The target is a bacterial polymerase nucleotidyl transferase domain-containing protein.

Target sequence: MLNPLAVIERHIAEIRALGARRIGVFGSFARSEAHDESDVDVYVEFEDEKRTYDNFFALHELLEKLLGRSVDLVTDKALTETKARLILPTVRYAAVHP

Starting nanobody, numbered sequentially along the chain: QVQLQESGGGLVQAGGSLRLSCAASGSTSRIKAMGWYRQAPGKEREFVAGISRSGRTRYADSVKGRFTISRDNDTVYLQMNSLKPEDTAVYYCAALVSLYSGGYGFRLYWGQGTQVTVSS

In silico complex, binder last:
């Protein structure tokens, strides 16, 4: 069974190299309600100087490769206040190493 | 709601050239960047080249100086010169598209792939 957060944690160095300051999962995988065909909802906060479409593209492709399924990639700057209130409390964040 | 159609693949001798095309259709105004990836048998998919909405290009080190990405409207091209057997792969077009309603972020769309085979 796919555990997206564990996969992200195993590859956290590569993910952070693309500018991800903080990354987590939400939606059906965060609630343990996912099915075999479920997309993975991923929330990411980029370092300001790394917030570029090139890095969005690269991270999105990497996540789909690692997870073996489609990803909806949501950035902190893409959220309205209303959506942030709904999504952010549900995010399970990947561990960050010292 | 973006469809990507690759063309231009084929068989070519080492040292030869090919030009790949990727035509985008559908909701193309929300495309923020397009690019090419490739996957050889038994290997991981790897980045080849990308072009942003502003026209900025980027290349993998393995293809710099040999490949050129360009765009004409909703069609992206990859000119591949001085081809080597290690360039043999299925080449995929990809597009990064903004989600329109409410600023939710991005989704990737992929073409079906086109085979490039470089014989020695």
């Amino acid at each position: 069974m796919l555990n997206p957060l564990a996969v992200i944690e195993r590859h956290i160095a590569e993910i952070r190299a693309l500018g991800a300051r903080r990354i987590g999962v939400f939606g059906s995988f965060a609630r343990s309600e996912a099915h075999d065909e479920s997309d993975v909802d991923v929330y990411v906060e980029f370092e300001d100087e790394k917030r570029t479409y090139d890095n969005f593209f690269a991270l999105h492709e990497l996540l789909e490769k690692l997870l073996g399924r489609s990803v909806d990639l949501v950035t902190d700057k893409a959220l309205t206040e209303t959506k942030a209130r709904l999504i952010l409390p549900t995010v399970r964040y990947a561990a960050v190493h010292p | 709601q973006v469809q990507l159609q690759e063309s231009g693949g084929g068989l070519v001798q080492a040292g030869g050239s090919l030009r790949l095309s990727c035509a985008a259709s559908g909701s193309t105004s929300r495309i923020k960047a397009m690019g090419w990836y490739r996957q050889a048998p038994g290997k991981e998919r790897e980045f080849v080249a990308g072009i942003s909405r502003s026209g900025r290009t980027r290349y993998a080190d393995s293809v710099k100086g040999r490949f050129t990405i360009s765009r004409d409207n909703d069609t992206v091209y990859l000119q591949m010169n001085s081809l080597k057997p290690e360039d043999t792969a299925v080449y995929y077009c990809a597009a990064l598209v903004s989600l329109y309603s409410g600023g939710y972020g991005f989704r990737l769309y992929w073409g079906q792939g086109t085979q490039v085979t470089v014989s020695s």

All structures and effects on binding described here are a model's predictions, with no bench measurement behind them.

The first mutant, R107G in the binder's CDR3, ranked far lower than the starting design. The arginine had formed salt bridges with the target's D39, in a loop, and D72, in a strand. With glycine there, no reliable pose emerged, which suggested that the charge pairing helped anchor CDR3. The starting sequence remained the working design.

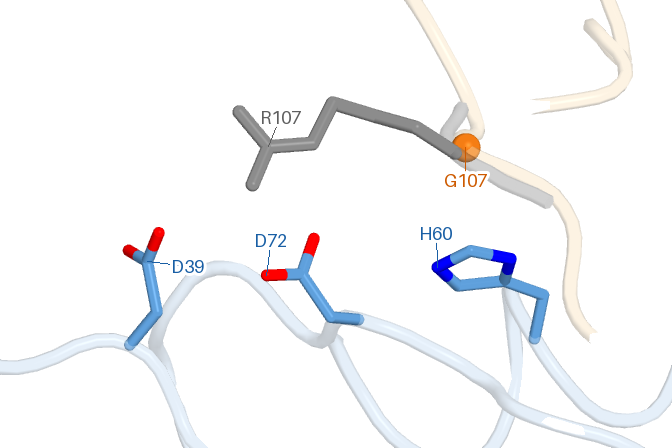
R107G laid onto the earlier design's pose near target D39, H60 and D72, with the old side chain in gray, the new one in orange and target residues in blue. Dashes in these pictures mark polar contacts in a single prediction; the text goes by what most predictions agree on, which may be fewer bonds.

With G105A, also in CDR3, the modelled interface improved. Glycine had only grazed the target's L73, V74 and A78, and alanine still just brushed L73 and V74. Next door, however, the binder's Y104 gained a backbone hydrogen bond to target T75. Alanine allows fewer backbone conformations than glycine, so it may have steadied the loop against the target's strand. This mutant became the working design.

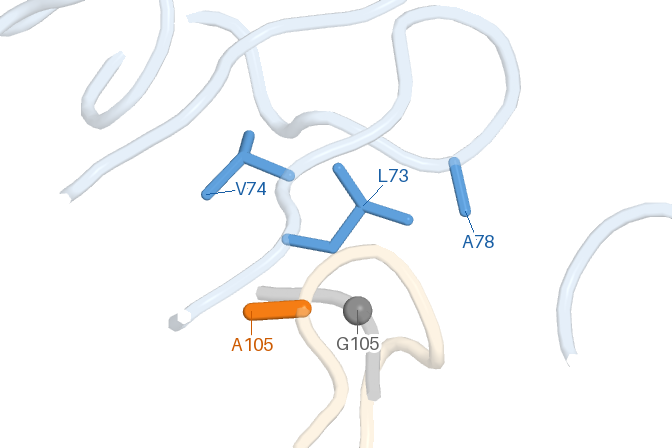
G105A beside target L73, V74 and A78.

L108N ranked far below the working design and was dropped. The CDR3 leucine had rested against F57, H60, E61 and E64 along a target helix, whereas the asparagine mutant could not be placed with confidence. A shorter, polar side chain was probably a poor cover for the F57 ring and the nonpolar parts of its neighbours.

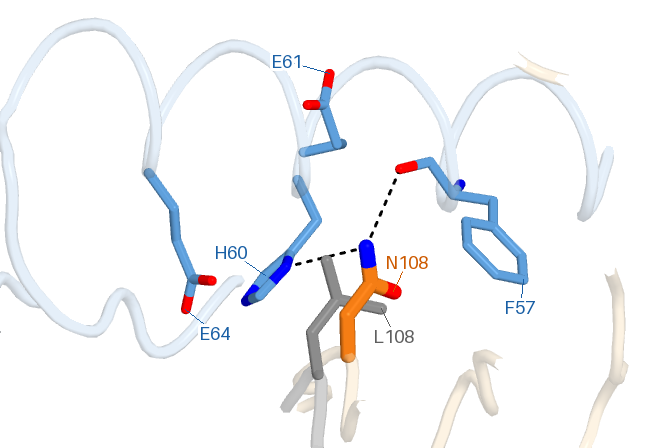
L108N with target F57, H60, E61 and E64.

The CDR1 swap A33Y ranked higher. Alanine had reached only the target's F57, while tyrosine lay against Y53, D54 and F57, and the binder's framework residue F47 came into contact with F57 too. The large ring appeared to fill out an aromatic cluster around this part of the helix. The swap was kept, so the working design now carried A33Y/G105A.

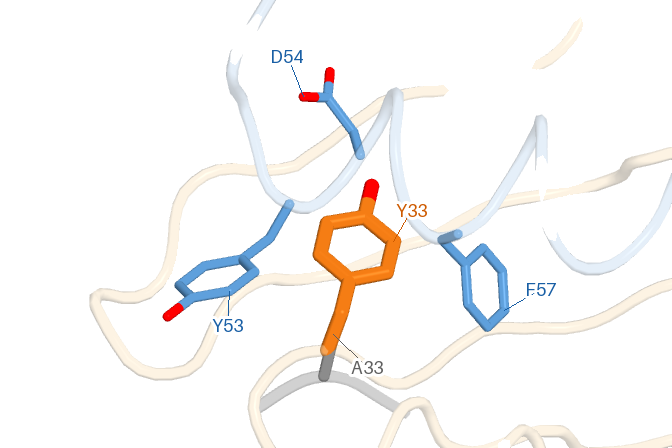
A33Y with target Y53, D54 and F57.

The modelled interface deteriorated sharply with F106I in CDR3. Isoleucine preserved the main-chain hydrogen bond to target L73 but lost the phenylalanine's packing against Y53, F56 and T75. Elsewhere, binder Y104 picked up target V74 and I87, and binder L108 made a backbone hydrogen bond to H60, while the binder's Y33 stopped packing against D54 and its Y37 and R45 against E61. The shorter, branched side chain seemed unable to stand in for the ring, and the swap was discarded.

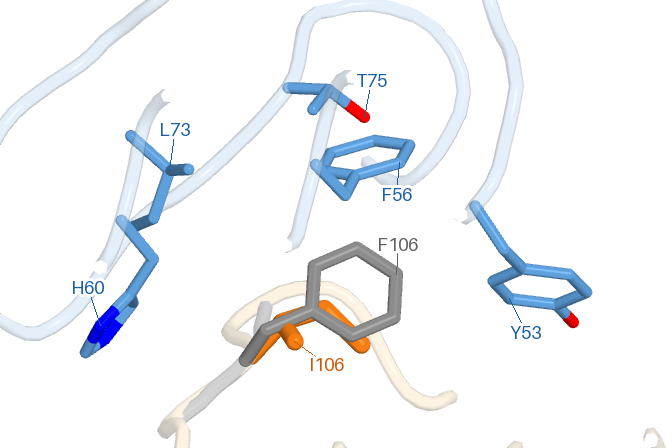
F106I among target Y53, F56, H60, L73 and T75.

R107E ranked much lower than the working design and was not kept. It put a negative charge where arginine had paired with the target's D39 and D72, and the model found no dependable pose. Repulsion from those aspartates may have added to the cost of losing the salt bridges.

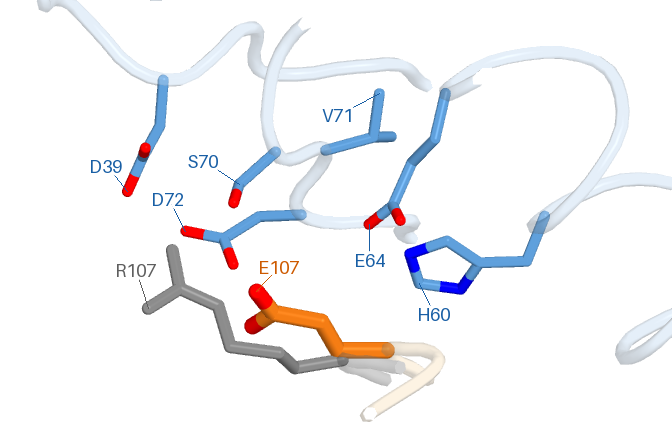
R107E overlaid on the earlier design's pose, near target D39, H60, E64 and D72.

Y33H brought a steep drop in rank. Histidine still lay against the target's Y53, D54 and F57 and even added a hydrogen bond to D54, but binder F47 lost its contact with F57. The smaller, more polar ring may have supported the aromatic cluster less well, although so modest a change in contacts did not fully explain the size of the drop. Tyrosine stayed.

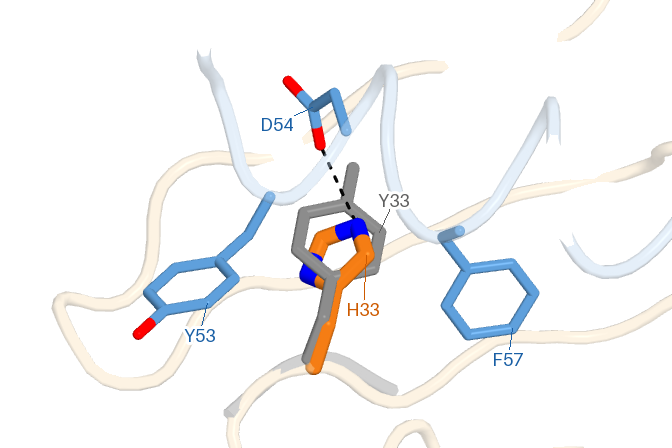
Y33H next to target Y53, D54 and F57.

Y33N also ranked lower, though by less than the histidine mutant. Asparagine kept contact with target Y53 and F57 and traded packing against D54 for a hydrogen bond to it. Binder F47 again left F57, and binder L96 shifted from the target's F56 and H60 toward Y53. The hydrogen bond apparently did not repay the lost packing, and the working design was unchanged.

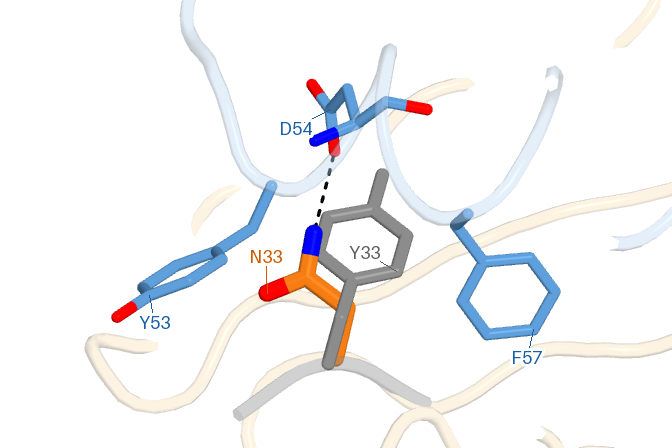
Y33N with target Y53, D54 and F57.

With R107P, the modelled interface deteriorated severely, and the swap was rejected. The salt bridges to target D39 and D72 were no longer possible, and the binder's placement became uncertain. Proline also constrains the backbone, but the simplest reading across glycine, glutamate and proline was that each lacked arginine's long, positively charged side chain.

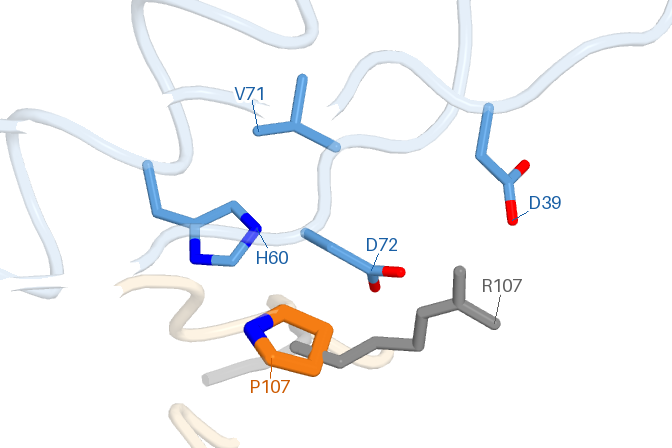
R107P superimposed on the earlier design's pose, with target D39, H60, V71 and D72.

F106H ranked below the working design. Histidine kept the main-chain bond to target L73 and the packing against F56, but lost Y53 and T75. Binder Y104 gave up a backbone hydrogen bond to T75 while gaining contact with V74; binder Y33 gained a hydrogen bond to D54, and binder L96 reached Y53. The penalty was milder than with isoleucine, suggesting that a flat ring recovered part of phenylalanine's role. Phenylalanine was retained.

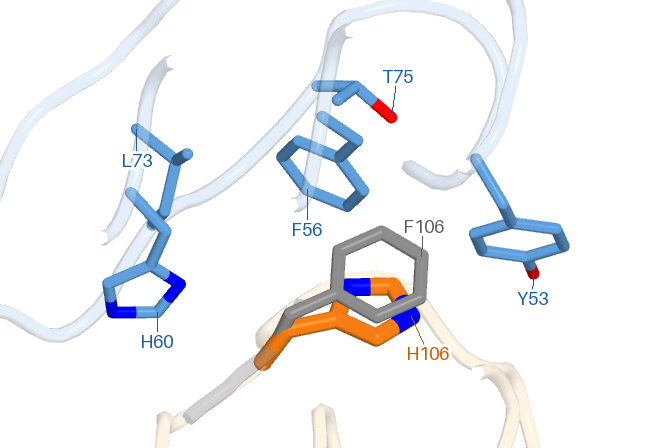
F106H among target Y53, F56, H60, L73 and T75.

L108F fell far down the ranking and was set aside. In place of leucine's contacts with target F57, H60, E61 and E64, the prediction offered no trustworthy arrangement. Since phenylalanine is also hydrophobic, the position probably depended on size and shape as well as nonpolar character.

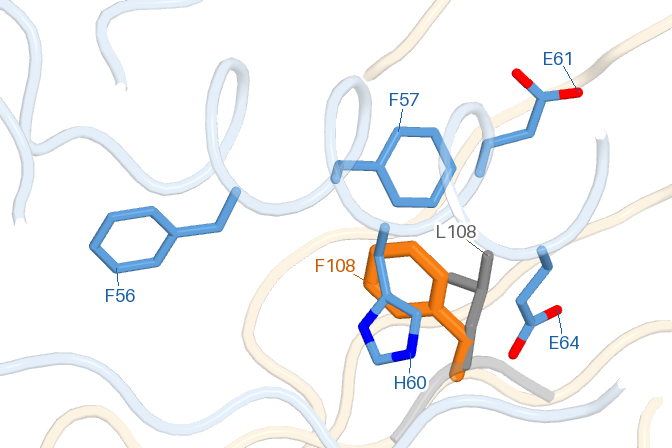
L108F laid onto the earlier design's pose, by target F56, F57, H60, E61 and E64.

The CDR3 swap L96N made the modelled interface deteriorate substantially. Leucine had nestled against the target's F56, F57 and H60; asparagine stayed against the phenylalanines and hydrogen-bonded to H60. Binder Y33 gained a hydrogen bond to D54, but binder F47 lost F57, binder F106 lost Y53, and binder Y104 lost a backbone hydrogen bond to T75. A polar amide in this hydrophobic patch likely unsettled the surrounding packing, and it was not carried forward.

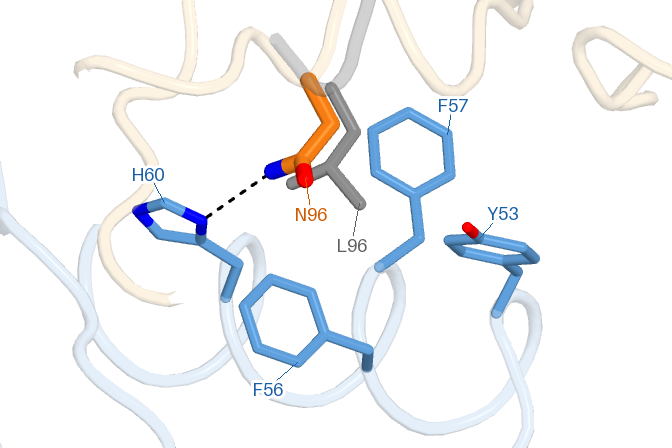
L96N with target Y53, F56, F57 and H60.

Y104L, in CDR3, left the rank essentially unchanged. Tyrosine had leaned on the target's A78, L79 and K83, whereas leucine met Y53, T75, K77 and A78. The backbone hydrogen bonding to T75 survived, and the binder added packing from A105 to target V74 and a hydrogen bond from Y33 to target D54. The position seemed to tolerate different packing while its backbone stayed paired. With no clear gain, the working design kept tyrosine.

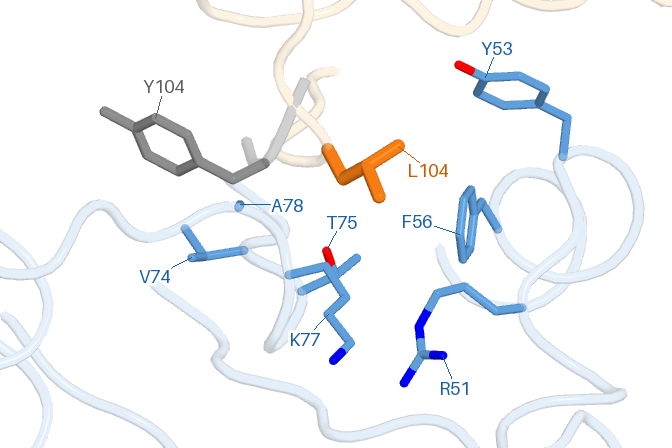
Y104L near target Y53, V74, T75, K77 and A78.

Y33R ranked far lower and was dropped. Arginine touched target Y53, D54 and F57, as tyrosine had, and formed a salt bridge with D54. Yet binder F47 lost F57 and binder L96 lost F56. The binder's R56 and R58 already paired with D54 in the working design, so another positive charge may have offered little in return for the weakened aromatic packing.

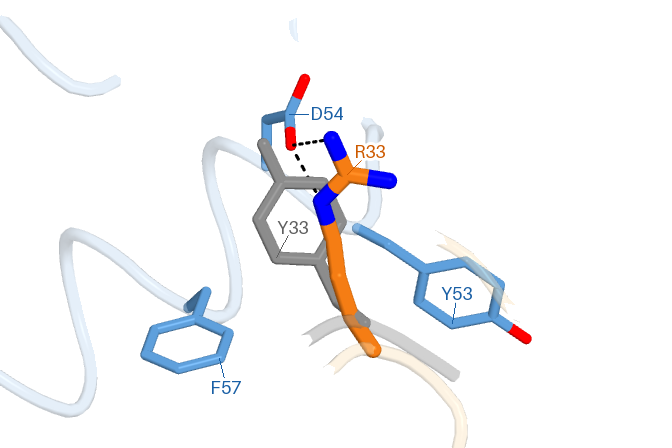
Y33R alongside target Y53, D54 and F57.

For Y33K, the modelled interface deteriorated heavily as well. Lysine likewise lay against target Y53, D54 and F57 and made a salt bridge with D54, while binder F47 lost F57 and binder L96 lost F56 and H60. Histidine, asparagine, arginine and lysine had each added a polar link to D54 and each cost the F47 contact, which pointed to packing as tyrosine's real contribution. Tyrosine remained in place.

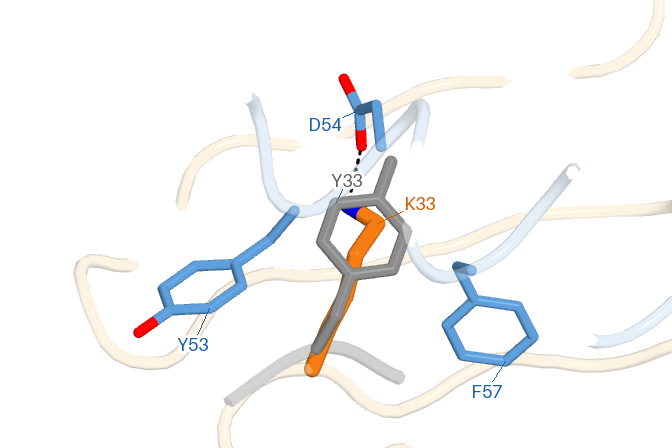
Y33K alongside target Y53, D54 and F57.

R56K in the binder's CDR2 ranked about level with the working design. The arginine had made a salt bridge with target D54, whereas lysine held no consistent contact with the target. That bridge appeared dispensable, perhaps because binder R58 still served the same aspartate. The swap was not adopted.

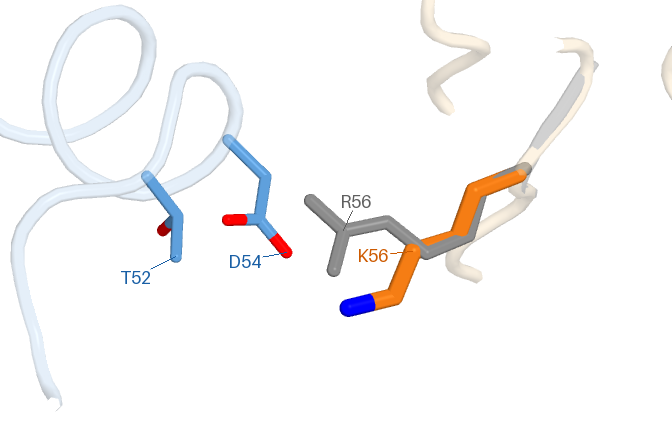
R56K near target T52 and D54.

A large loss of rank came with L108K, which was discarded. Lysine might in principle have paired with the target's E61 or E64, but the model could not settle on a pose to replace leucine's packing against those residues, F57 and H60. Together with asparagine and phenylalanine, this suggested a need for a compact nonpolar side chain, even beside acidic residues.

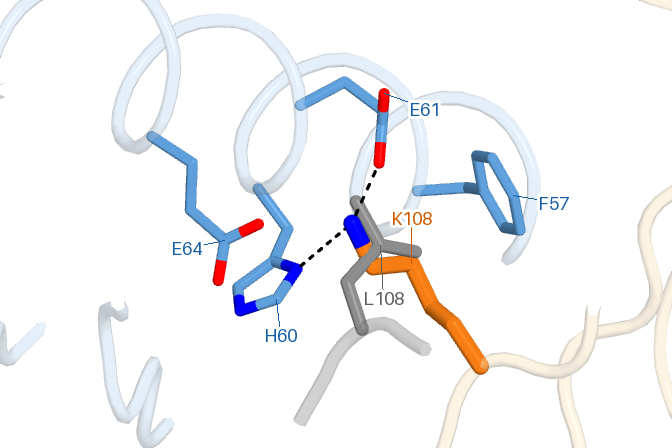
L108K with target F57, H60, E61 and E64.

L96F ranked much lower than the working design. Leucine had fitted against target F56, F57 and H60, and with phenylalanine the complex was no longer predicted with confidence. An added ring had helped at binder position 33, but here there may have been too little room for one. Leucine was kept.

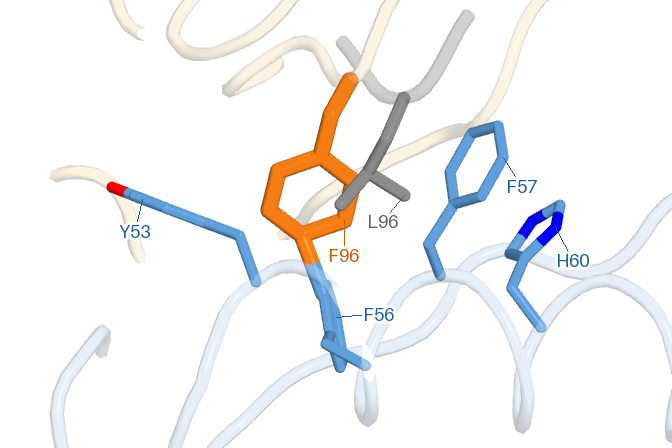
L96F among target Y53, F56, F57 and H60.

The modelled interface deteriorated drastically with L96R, and this swap too was left behind. No credible pose remained once a long, charged side chain replaced the leucine facing target F56, F57 and H60. As at binder position 108, the polar, aromatic and charged replacements had all fared badly, consistent with a snug hydrophobic site.

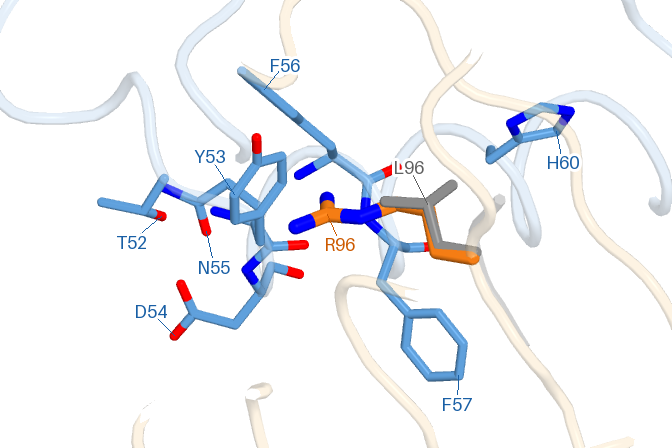
L96R overlaid on the earlier design's pose, near target Y53, D54, F56, F57 and H60.

The best design overall was A33Y/G105A, which ranked far higher than the starting nanobody and had a confidently predicted interface.

Final sequence: QVQLQESGGGLVQAGGSLRLSCAASGSTSRIKYMGWYRQAPGKEREFVAGISRSGRTRYADSVKGRFTISRDNDTVYLQMNSLKPEDTAVYYCAALVSLYSGGYAFRLYWGQGTQVTVSS

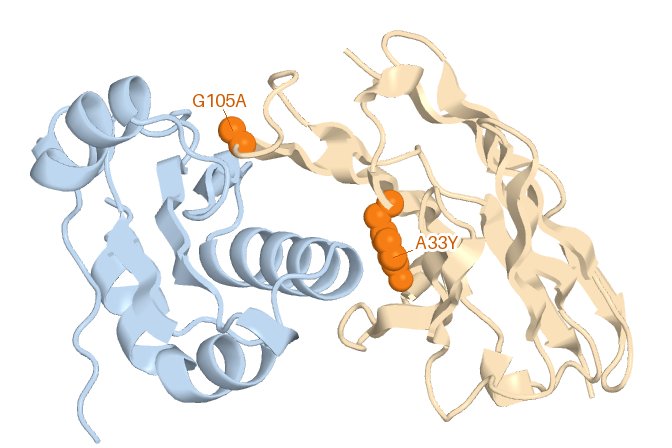
The whole final complex, with the target in pale blue, the binder in pale orange and the side chains changed from the start, Y33 and A105, as orange spheres.

Against this target, the predictions favored close packing over the helical face bearing Y53, F56, F57 and H60. On the binder, that meant tyrosine at 33, phenylalanine at 106 and leucine at both 96 and 108. The framework's Y37 and F47 also met target F57, while its R45 and W110 made polar contacts with target E61 and E64, respectively, though none of these was varied.

Along the neighbouring target strand, the predictions favored backbone pairing from binder positions 104 and 106 to T75 and L73, with alanine preferred to glycine between them. They also favored arginine at binder position 107, facing target D39 and D72. There was more latitude at binder position 104, which accepted leucine, and at 56, which accepted lysine.

The swaps to avoid, by the model's reckoning, were those that removed the positive charge at binder position 107, put a polar or bulkier residue at 96 or 108, or gave up the large rings at 33 and 106. A new hydrogen bond or salt bridge to target D54 or H60 never made up for disturbed packing around the target's aromatic residues.